A binder for limonene-1,2-epoxide hydrolase from Actinomycetes faces a site of mixed chemistry. Aromatic and aliphatic side chains lie alongside several arginines, so one small helical protein has to cover nonpolar surface while keeping charged groups paired or exposed to water. The structures and binding effects described here are model predictions, and experiments might show something different.

Target sequence: MSAEIEVVHRFLGRLQEMDAAGAVDLCADDVIYQNVPLPAARGRKAVRRQLRAMTRLGTGFEVEMVNIAANGPVVLTERVDVLRRKNFSMEFWVCGTFEVRDGKIVLWRDYFDWPTFLASGVRGAGRAAMGAVARRRAAR

Starting minibinder, 72 residues: SLLERIQKAFNFPSIVMLFALVAELLSAKSPETYRKAAKLIERVLKRMFLGGTDDEQEEDEEAAEELQEEEQ

In silico complex, binder last:
Amino acid sequence: MSAEIEVVHRFLGRLQEMDAAGAVDLCADDVIYQNVPLPAARGRKAVRRQLRAMTRLGTGFEVEMVNIAANGPVVLTERVDVLRRKNFSMEFWVCGTFEVRDGKIVLWRDYFDWPTFLASGVRGAGRAAMGAVARRRAAR
Amino acid sequence: SLLERIQKAFNFPSIVMLFALVAELLSAKSPETYRKAAKLIERVLKRMFLGGTDDEQEEDEEAAEELQEEEQ
Repeated sequence: MSAEIEVVHRFLGRLQEMDAAGAVDLCADDVIYQNVPLPAARGRKAVRRQLRAMTRLGTGFEVEMVNIAANGPVVLTERVDVLRRKNFSMEFWVCGTFEVRDGKIVLWRDYFDWPTFLASGVRGAGRAAMGAVARRRAAR
Repeated sequence: SLLERIQKAFNFPSIVMLFALVAELLSAKSPETYRKAAKLIERVLKRMFLGGTDDEQEEDEEAAEELQEEEQ
């Protein structure tokens, strides 16, 4: 396993631990983070802000690595990610490109099928509503 | 420009926040929680589609966090 792949696993691992600060420590000063086609966050300050926003929402982050491969400094990933908050969760496929330089992330660019991503959000909200109905019925 | 303000306000954390808040709205345990979730959803939508500042987004994030804590 390449050193670059190890950095990517460590970075995603820190995010799965809700450790945004630790994940940012693995980012270069000039890091770029983008969820295509949304605008990119550029620089550690902007990336820290986005990652902190996610953890502040109480959104747990889980990653199933389906495929990972390195081409020199570039790491290509195919993942199934889960965002989870209380009774809400959404699961989505994502392909992401990372670039690693001197043991630091300089690029994290994710591509989603946006209709599928949005549908997973709607489904997650629906599951939360149905769980609340079930709990109310069970509590009689 | 307006486009630039909308592009900054229309971001991944805000999209996820909307789904989480809708889930909160639909599963609210009290009328007060329902009302707070509904007002916050409206605020976030206005920011995303009419533009807003990073400070306003942080306020929405804080409000969402407080709403979660109140229900725990």

## Round 1: F19L

The substitution F19L, in the binder's second helix, is predicted to stabilize the complex. Phe19 lies against the target's Phe88, Met90, Leu118, Gly121 and Val122, whereas leucine keeps only Met90 and Gly121. Binder Phe12 also loses touch with target Leu83. Lost contacts do not explain a gain, though a smaller side chain may fit more comfortably against the target helix at Gly121. Leu19 is carried forward.

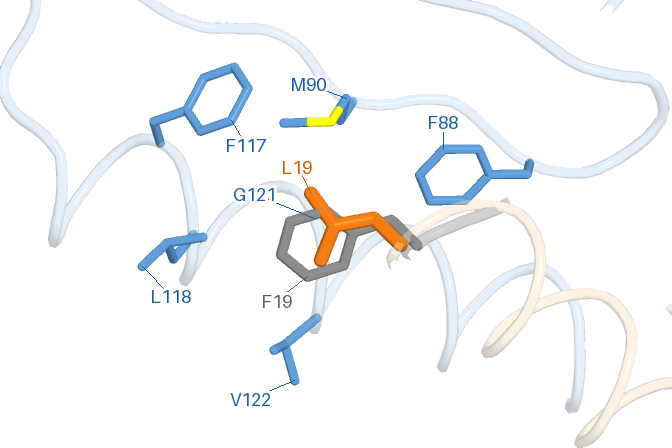
F19L with target Phe88, Met90, Leu118, Gly121 and Val122; in the close-ups, the old side chain is gray, the new one orange and target residues blue. In every panel, a dashed line is a polar contact in that particular model; the text goes by what most predictions agree on, which may be fewer bonds.

## Round 2: F12A

With F12A, predicted affinity falls sharply. Near the start of helix 2, the binder's phenyl ring sits among target Asn35, Met54, Phe112, Trp114 and Phe117. With alanine, the calculation no longer places the binder reliably. A methyl group cannot fill the space of a ring, which suggests that Phe12 anchors the interface. It stays.

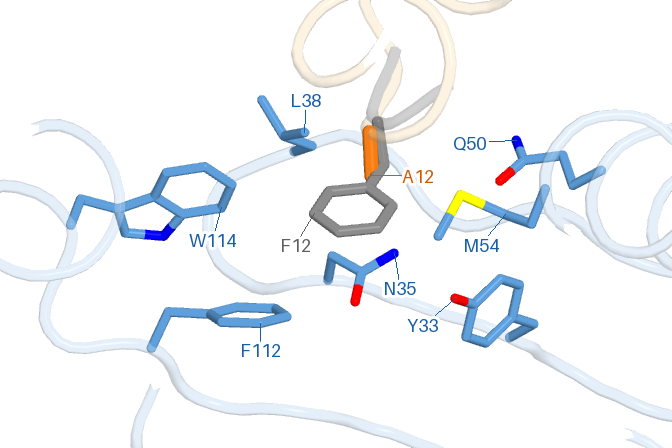
F12A with target Asn35, Met54, Phe112 and Trp114.

## Round 3: F10I, A23L, D54E, E71D

Together, F10I, A23L, D54E and E71D are strongly disfavored by the calculation. Beforehand, binder Phe10 grazes target Leu38 and Pro39, and Ala23 fits against target Phe88 and Ala125. In helix 4, Asp54 and Glu71 form backbone hydrogen bonds with target Arg49 and Lys86, respectively. The variant has no dependable binding arrangement. Leucine may be too large for position 23, but the substitutions cannot be judged separately, and all are dropped.

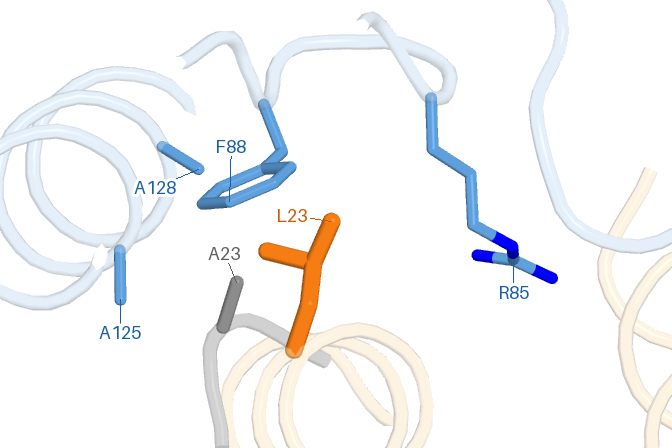
A23L with target Arg85, Phe88, Ala125 and Ala128.

## Round 4: M17Y

M17Y is expected to reduce affinity. Methionine at this helix 2 position rests on target Leu57. Tyrosine keeps that contact and adds a hydrogen bond to the backbone of target Ala53. The new bond may not repay the cost of stripping water from the hydroxyl and accommodating a rigid ring. Met17 is retained.

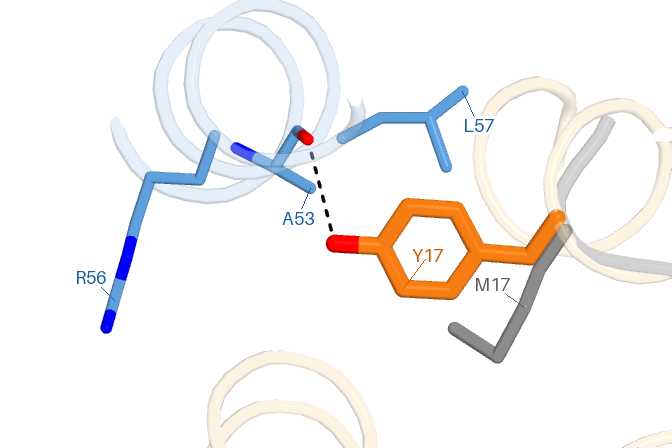
M17Y with target Ala53, Arg56 and Leu57.

## Round 5: L26V

L26V leaves predicted affinity essentially unchanged. Toward the end of helix 2, binder Leu26 touches target Ala125, while valine touches both Ala125 and Ala129. Either aliphatic side chain seems adequate against these small nonpolar residues. The best design so far keeps leucine.

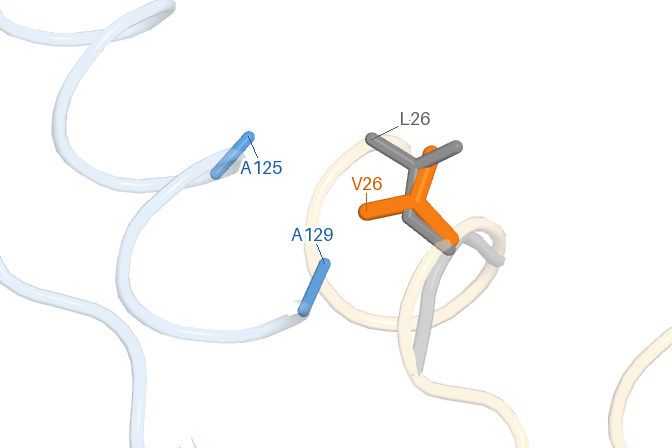
L26V with target Ala125 and Ala129.

## Round 6: M17V

The substitution M17V is predicted to destabilize the complex severely. Where binder Met17 reaches target Leu57, the valine variant yields no trustworthy docked structure. Valine is short, branched next to the backbone and less suited to helices. Taken with the tyrosine result, this suggests that the position benefits from both the reach and the flexibility of methionine, which remains.

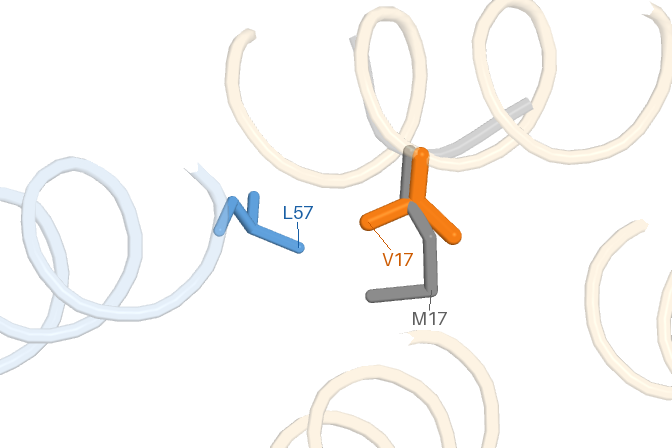
M17V with target Leu57.

## Round 7: E61N

Predicted affinity falls with E61N, in helix 4. Binder Glu61 forms a salt bridge with target Arg49 and leans on Ala53, and the shorter, neutral asparagine keeps only the Ala53 contact. Binder Phe12 and Asp54 gain contacts with target Leu83 and Arg49, respectively, but these apparently do not make up for the lost ion pair. The substitution is set aside.

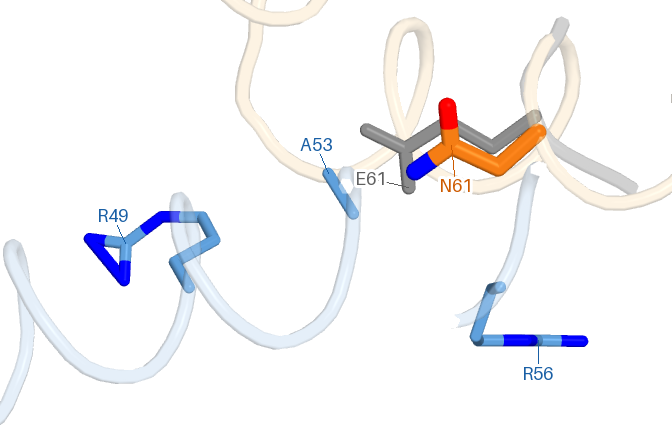
E61N with target Arg49, Ala53 and Arg56.

## Round 8: E24D

The calculation favors E24D. Both acids at this helix 2 position form a salt bridge with target Arg85, and elsewhere binder Gln7 loosens its contact with target Pro39. The contacts offer no clear explanation, although aspartate has one less rotatable bond and may give up less freedom on pairing. Asp24 joins the best design so far.

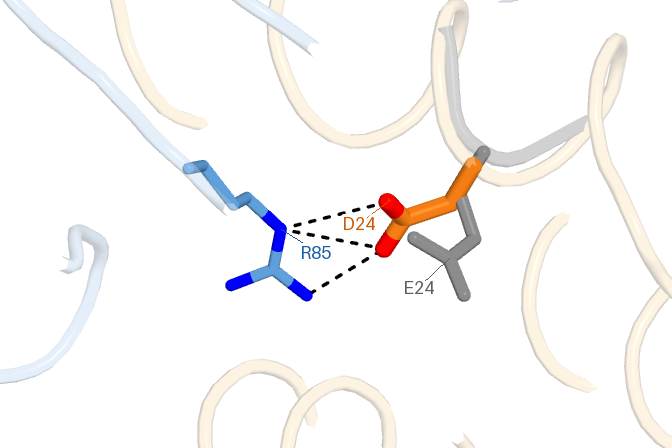
E24D with target Arg85.

## Round 9: A28V

A28V, in the loop after helix 2, is expected to reduce affinity. Binder Ala28 only brushes target Arg136, whereas the valine variant makes a backbone hydrogen bond to it. Binder Ser27 also gains a hydrogen bond to the backbone of target Ala128. These additions do not account for the decline, which might instead reflect strain from a branched residue in the loop. Alanine stays.

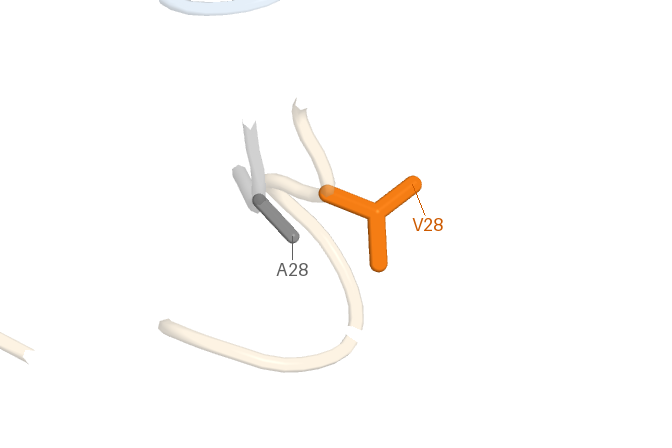
A28V, with no target residue near enough to be drawn.

## Round 10: Q7E

For Q7E, in helix 1, the calculation shows no appreciable preference. Glutamate settles against target Pro39, which glutamine only skims, while binder Lys29 comes near the like-charged target Arg135. The effects may cancel, or both may be minor. Gln7 is kept.

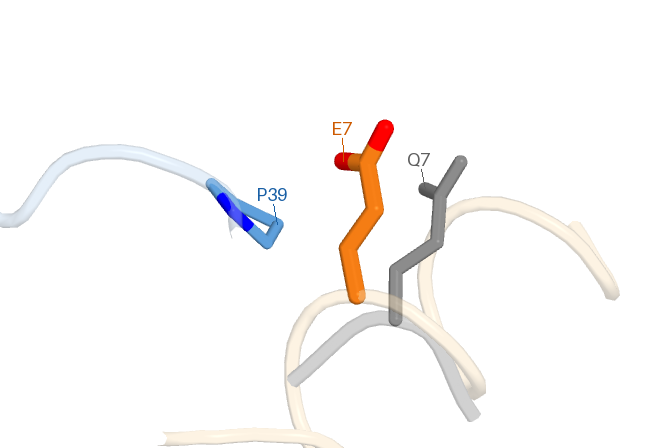
Q7E with target Pro39.

## Round 11: F12K, V16E, M17I, E61H

Combining F12K, V16E, M17I and E61H makes predicted affinity fall steeply. In the best design so far, Phe12 occupies its largely aromatic pocket, Val16 meets target Met54 and Leu83, Met17 meets target Leu57, and Glu61 touches target Ala53, now without its earlier salt bridge. The variant cannot be positioned with confidence. Burying charges at positions 12 and 16 is a plausible cause, and isoleucine shares the branching of valine at position 17, but no single effect is isolated. None is adopted.

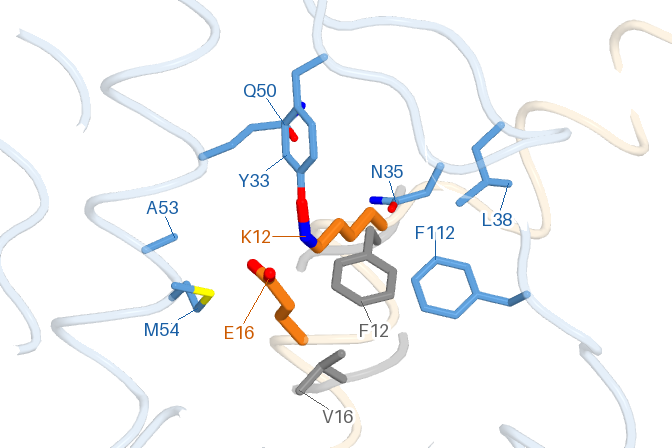
F12K and V16E with target Asn35, Leu38, Met54 and Phe112.

## Round 12: Q7E, E61R, E65K, E71Q

The set Q7E, E61R, E65K and E71Q is predicted to destabilize the complex greatly. Binder Glu7 again meets target Pro39, and Arg61 extends from target Ala53 to Leu57. Lys65 loses the salt bridge that glutamate makes with target Arg56, and Gln71 trades a backbone hydrogen bond with target Lys86 for a faint contact with Asn87.

Although binder Glu58 now pairs with Arg56, helix 4 presents more positive charge to a cationic surface. Since Q7E alone has little effect, that mismatch is a reasonable suspect. The set is discarded.

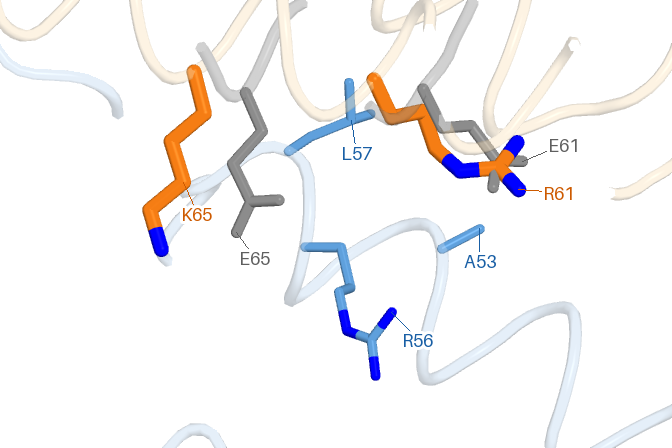
E61R and E65K with target Ala53, Arg56 and Leu57.

## Round 13: Q7Y, N11T, S27T, Q68L

Made together, Q7Y, N11T, S27T and Q68L are expected to enhance affinity. Binder Tyr7 lies across target Leu38 and Pro39 and hydrogen-bonds to the backbone of Pro37, while binder Phe10 loses Leu38. Thr11, like the asparagine before it, hardly reaches Leu38. Thr27 firms up serine's marginal contacts with target Ala128 and Ala132 and gains a backbone hydrogen bond to Arg136.

In helix 4, Leu68 keeps glutamine's contacts with target Arg85 and Lys86, whose long hydrocarbon stems can suit a nonpolar neighbor, and adds Thr59. Better packing around the edges may explain the gain, but the credit is shared. All four are carried forward.

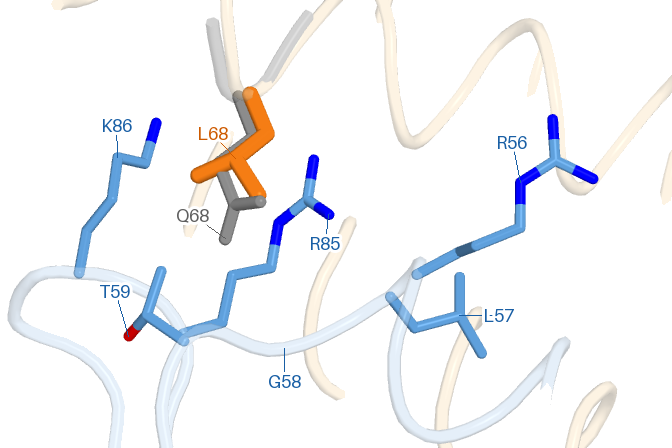
Q68L with target Thr59, Arg85 and Lys86.

## Round 14: Y7E, L25A, Q57E, E61N

Predicted affinity rises with Y7E, L25A, Q57E and E61N combined. Binder Glu7 keeps only Pro39 of tyrosine's target partners, and neither residue at position 25 engages the target steadily. Glu57 forms a salt bridge with target Arg49 that glutamine lacks, while Asn61 has only glancing contact with target Ala53 and Arg56. Binder Phe10 regains target Leu38, Thr11 reaches target Gln50, and Phe12 exchanges target Trp114 for Leu83.

E61N alone is disfavored in round 7, where it removes a bridge to Arg49. Here Glu61 no longer holds that bridge and Glu57 supplies one, which may explain the difference. The whole set enters the best design so far.

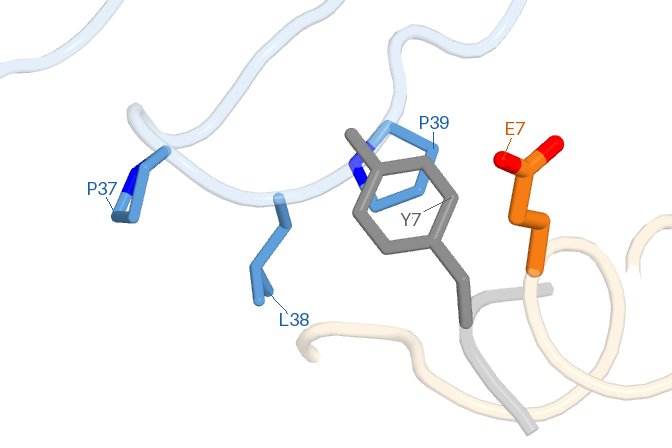
Y7E with target Pro37, Leu38 and Pro39.

## Round 15: E32S

E32S, in helix 3, is disfavored by the calculation. Neither side chain makes lasting contact with the target, so the interface does not explain the result. Serine may weaken the helix, or the lost negative charge may lessen long-range attraction to the site. Glu32 is retained.

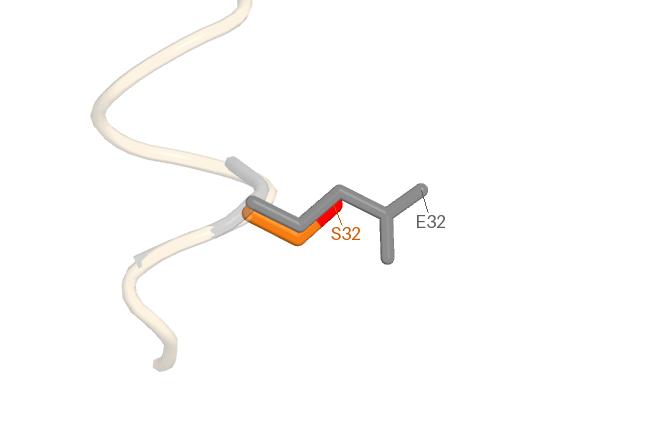
E32S, with no target residue within drawing range.

## Round 16: L19Y, D24Q, E57Q, L68M

L19Y, D24Q, E57Q and L68M are jointly expected to reduce affinity by a wide margin. Binder Tyr19 gives up target Met90 but spreads over Phe88, Leu118, Gly121 and Val122, hydrogen-bonding to the Leu118 backbone. The two glutamines lose the salt bridges to target Arg85 and Arg49, and Met68 keeps Arg85 but loses target Thr59 and Lys86. The missing ion pairs could be responsible, as could the return of a ring at position 19. Nothing is kept.

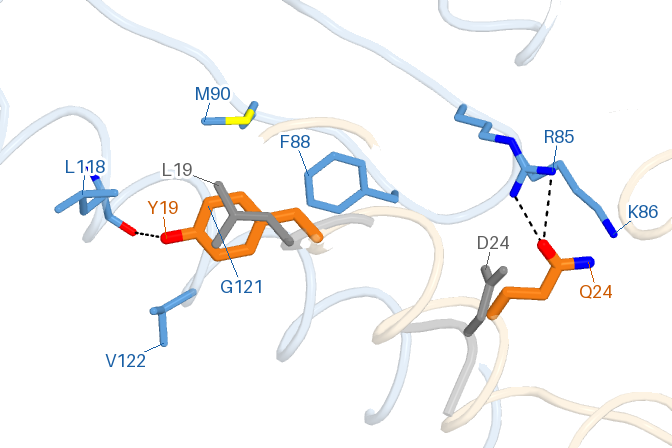
L19Y and D24Q with target Arg85, Phe88, Met90, Leu118, Gly121 and Val122.

## Round 17: P13A, V16I, D24N, L68M

With P13A, V16I, D24N and L68M, the complex is predicted to be much less stable. Binder Pro13 nestles against target Gln50, Ala53 and Met54, which alanine scarcely reaches. Ile16 keeps target Leu83 but exchanges Met54 and Leu57 for Phe117. Neutral Asn24 loses the bridge to target Arg85, and Met68 again retains only Arg85. Looser packing and a lost charge pair may both contribute. These substitutions are dropped.

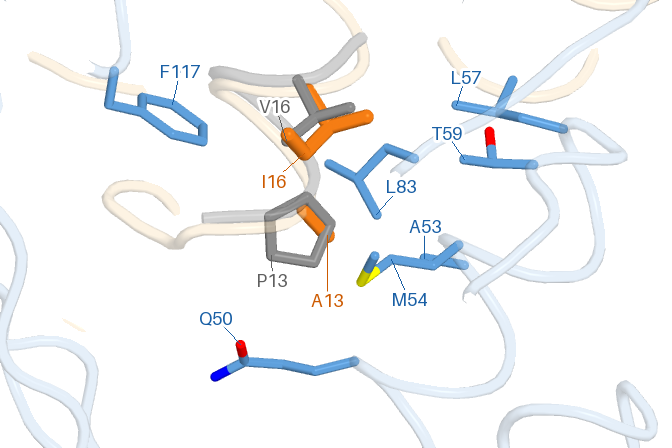
V16I and P13A with target Gln50, Ala53, Met54, Leu57, Leu83 and Phe117.

## What the target asks of a binder

The best design overall comes from round 14. It has a confidently modelled interface and is strongly favored over the start, from which it differs by Q7E, N11T, F19L, E24D, L25A, S27T, Q57E, E61N and Q68L.

Final sequence: SLLERIEKAFTFPSIVMLLALVADALTAKSPETYRKAAKLIERVLKRMFLGGTDDEEEEDNEAAEELLEEEQ

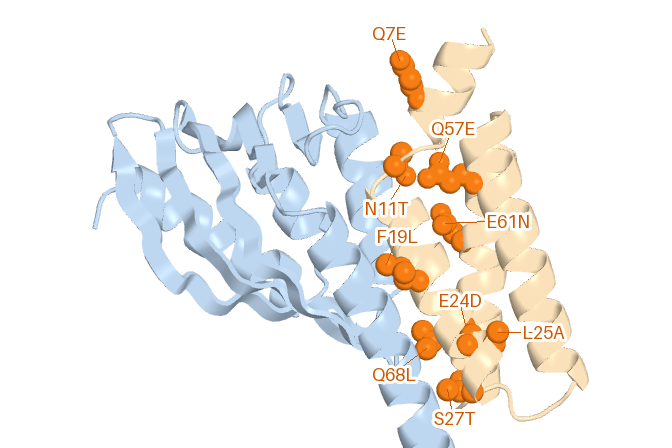
The final complex, with the target pale blue, the binder pale orange and side chains that differ from the start shown as orange spheres.

The predictions favor a nonpolar face on binder helix 2, with an aromatic ring at position 12 against target Met54, Phe112 and Phe117, and a flexible methionine at 17 against target Leu57. Leucine is preferred to phenylalanine at 19, and either leucine or valine serves at 26. Pro13, Val16 and Ala23 complete this face, with Thr27 and Leu68 at the margins, though the evidence for these comes only from combined substitutions.

Around that core, the predictions favor acidic side chains facing the target's arginines: Asp24 for Arg85, Glu57 for Arg49, and Glu58 and Glu65 for Arg56. They also prefer glutamate to serine at 32 and alanine to valine at 28. They argue against shrinking the ring at 12, placing valine or tyrosine at 17 and, less directly, burying charge in the core or neutralizing or reversing the paired acids. Added contacts and hydrogen bonds do not by themselves ensure a gain in predicted affinity.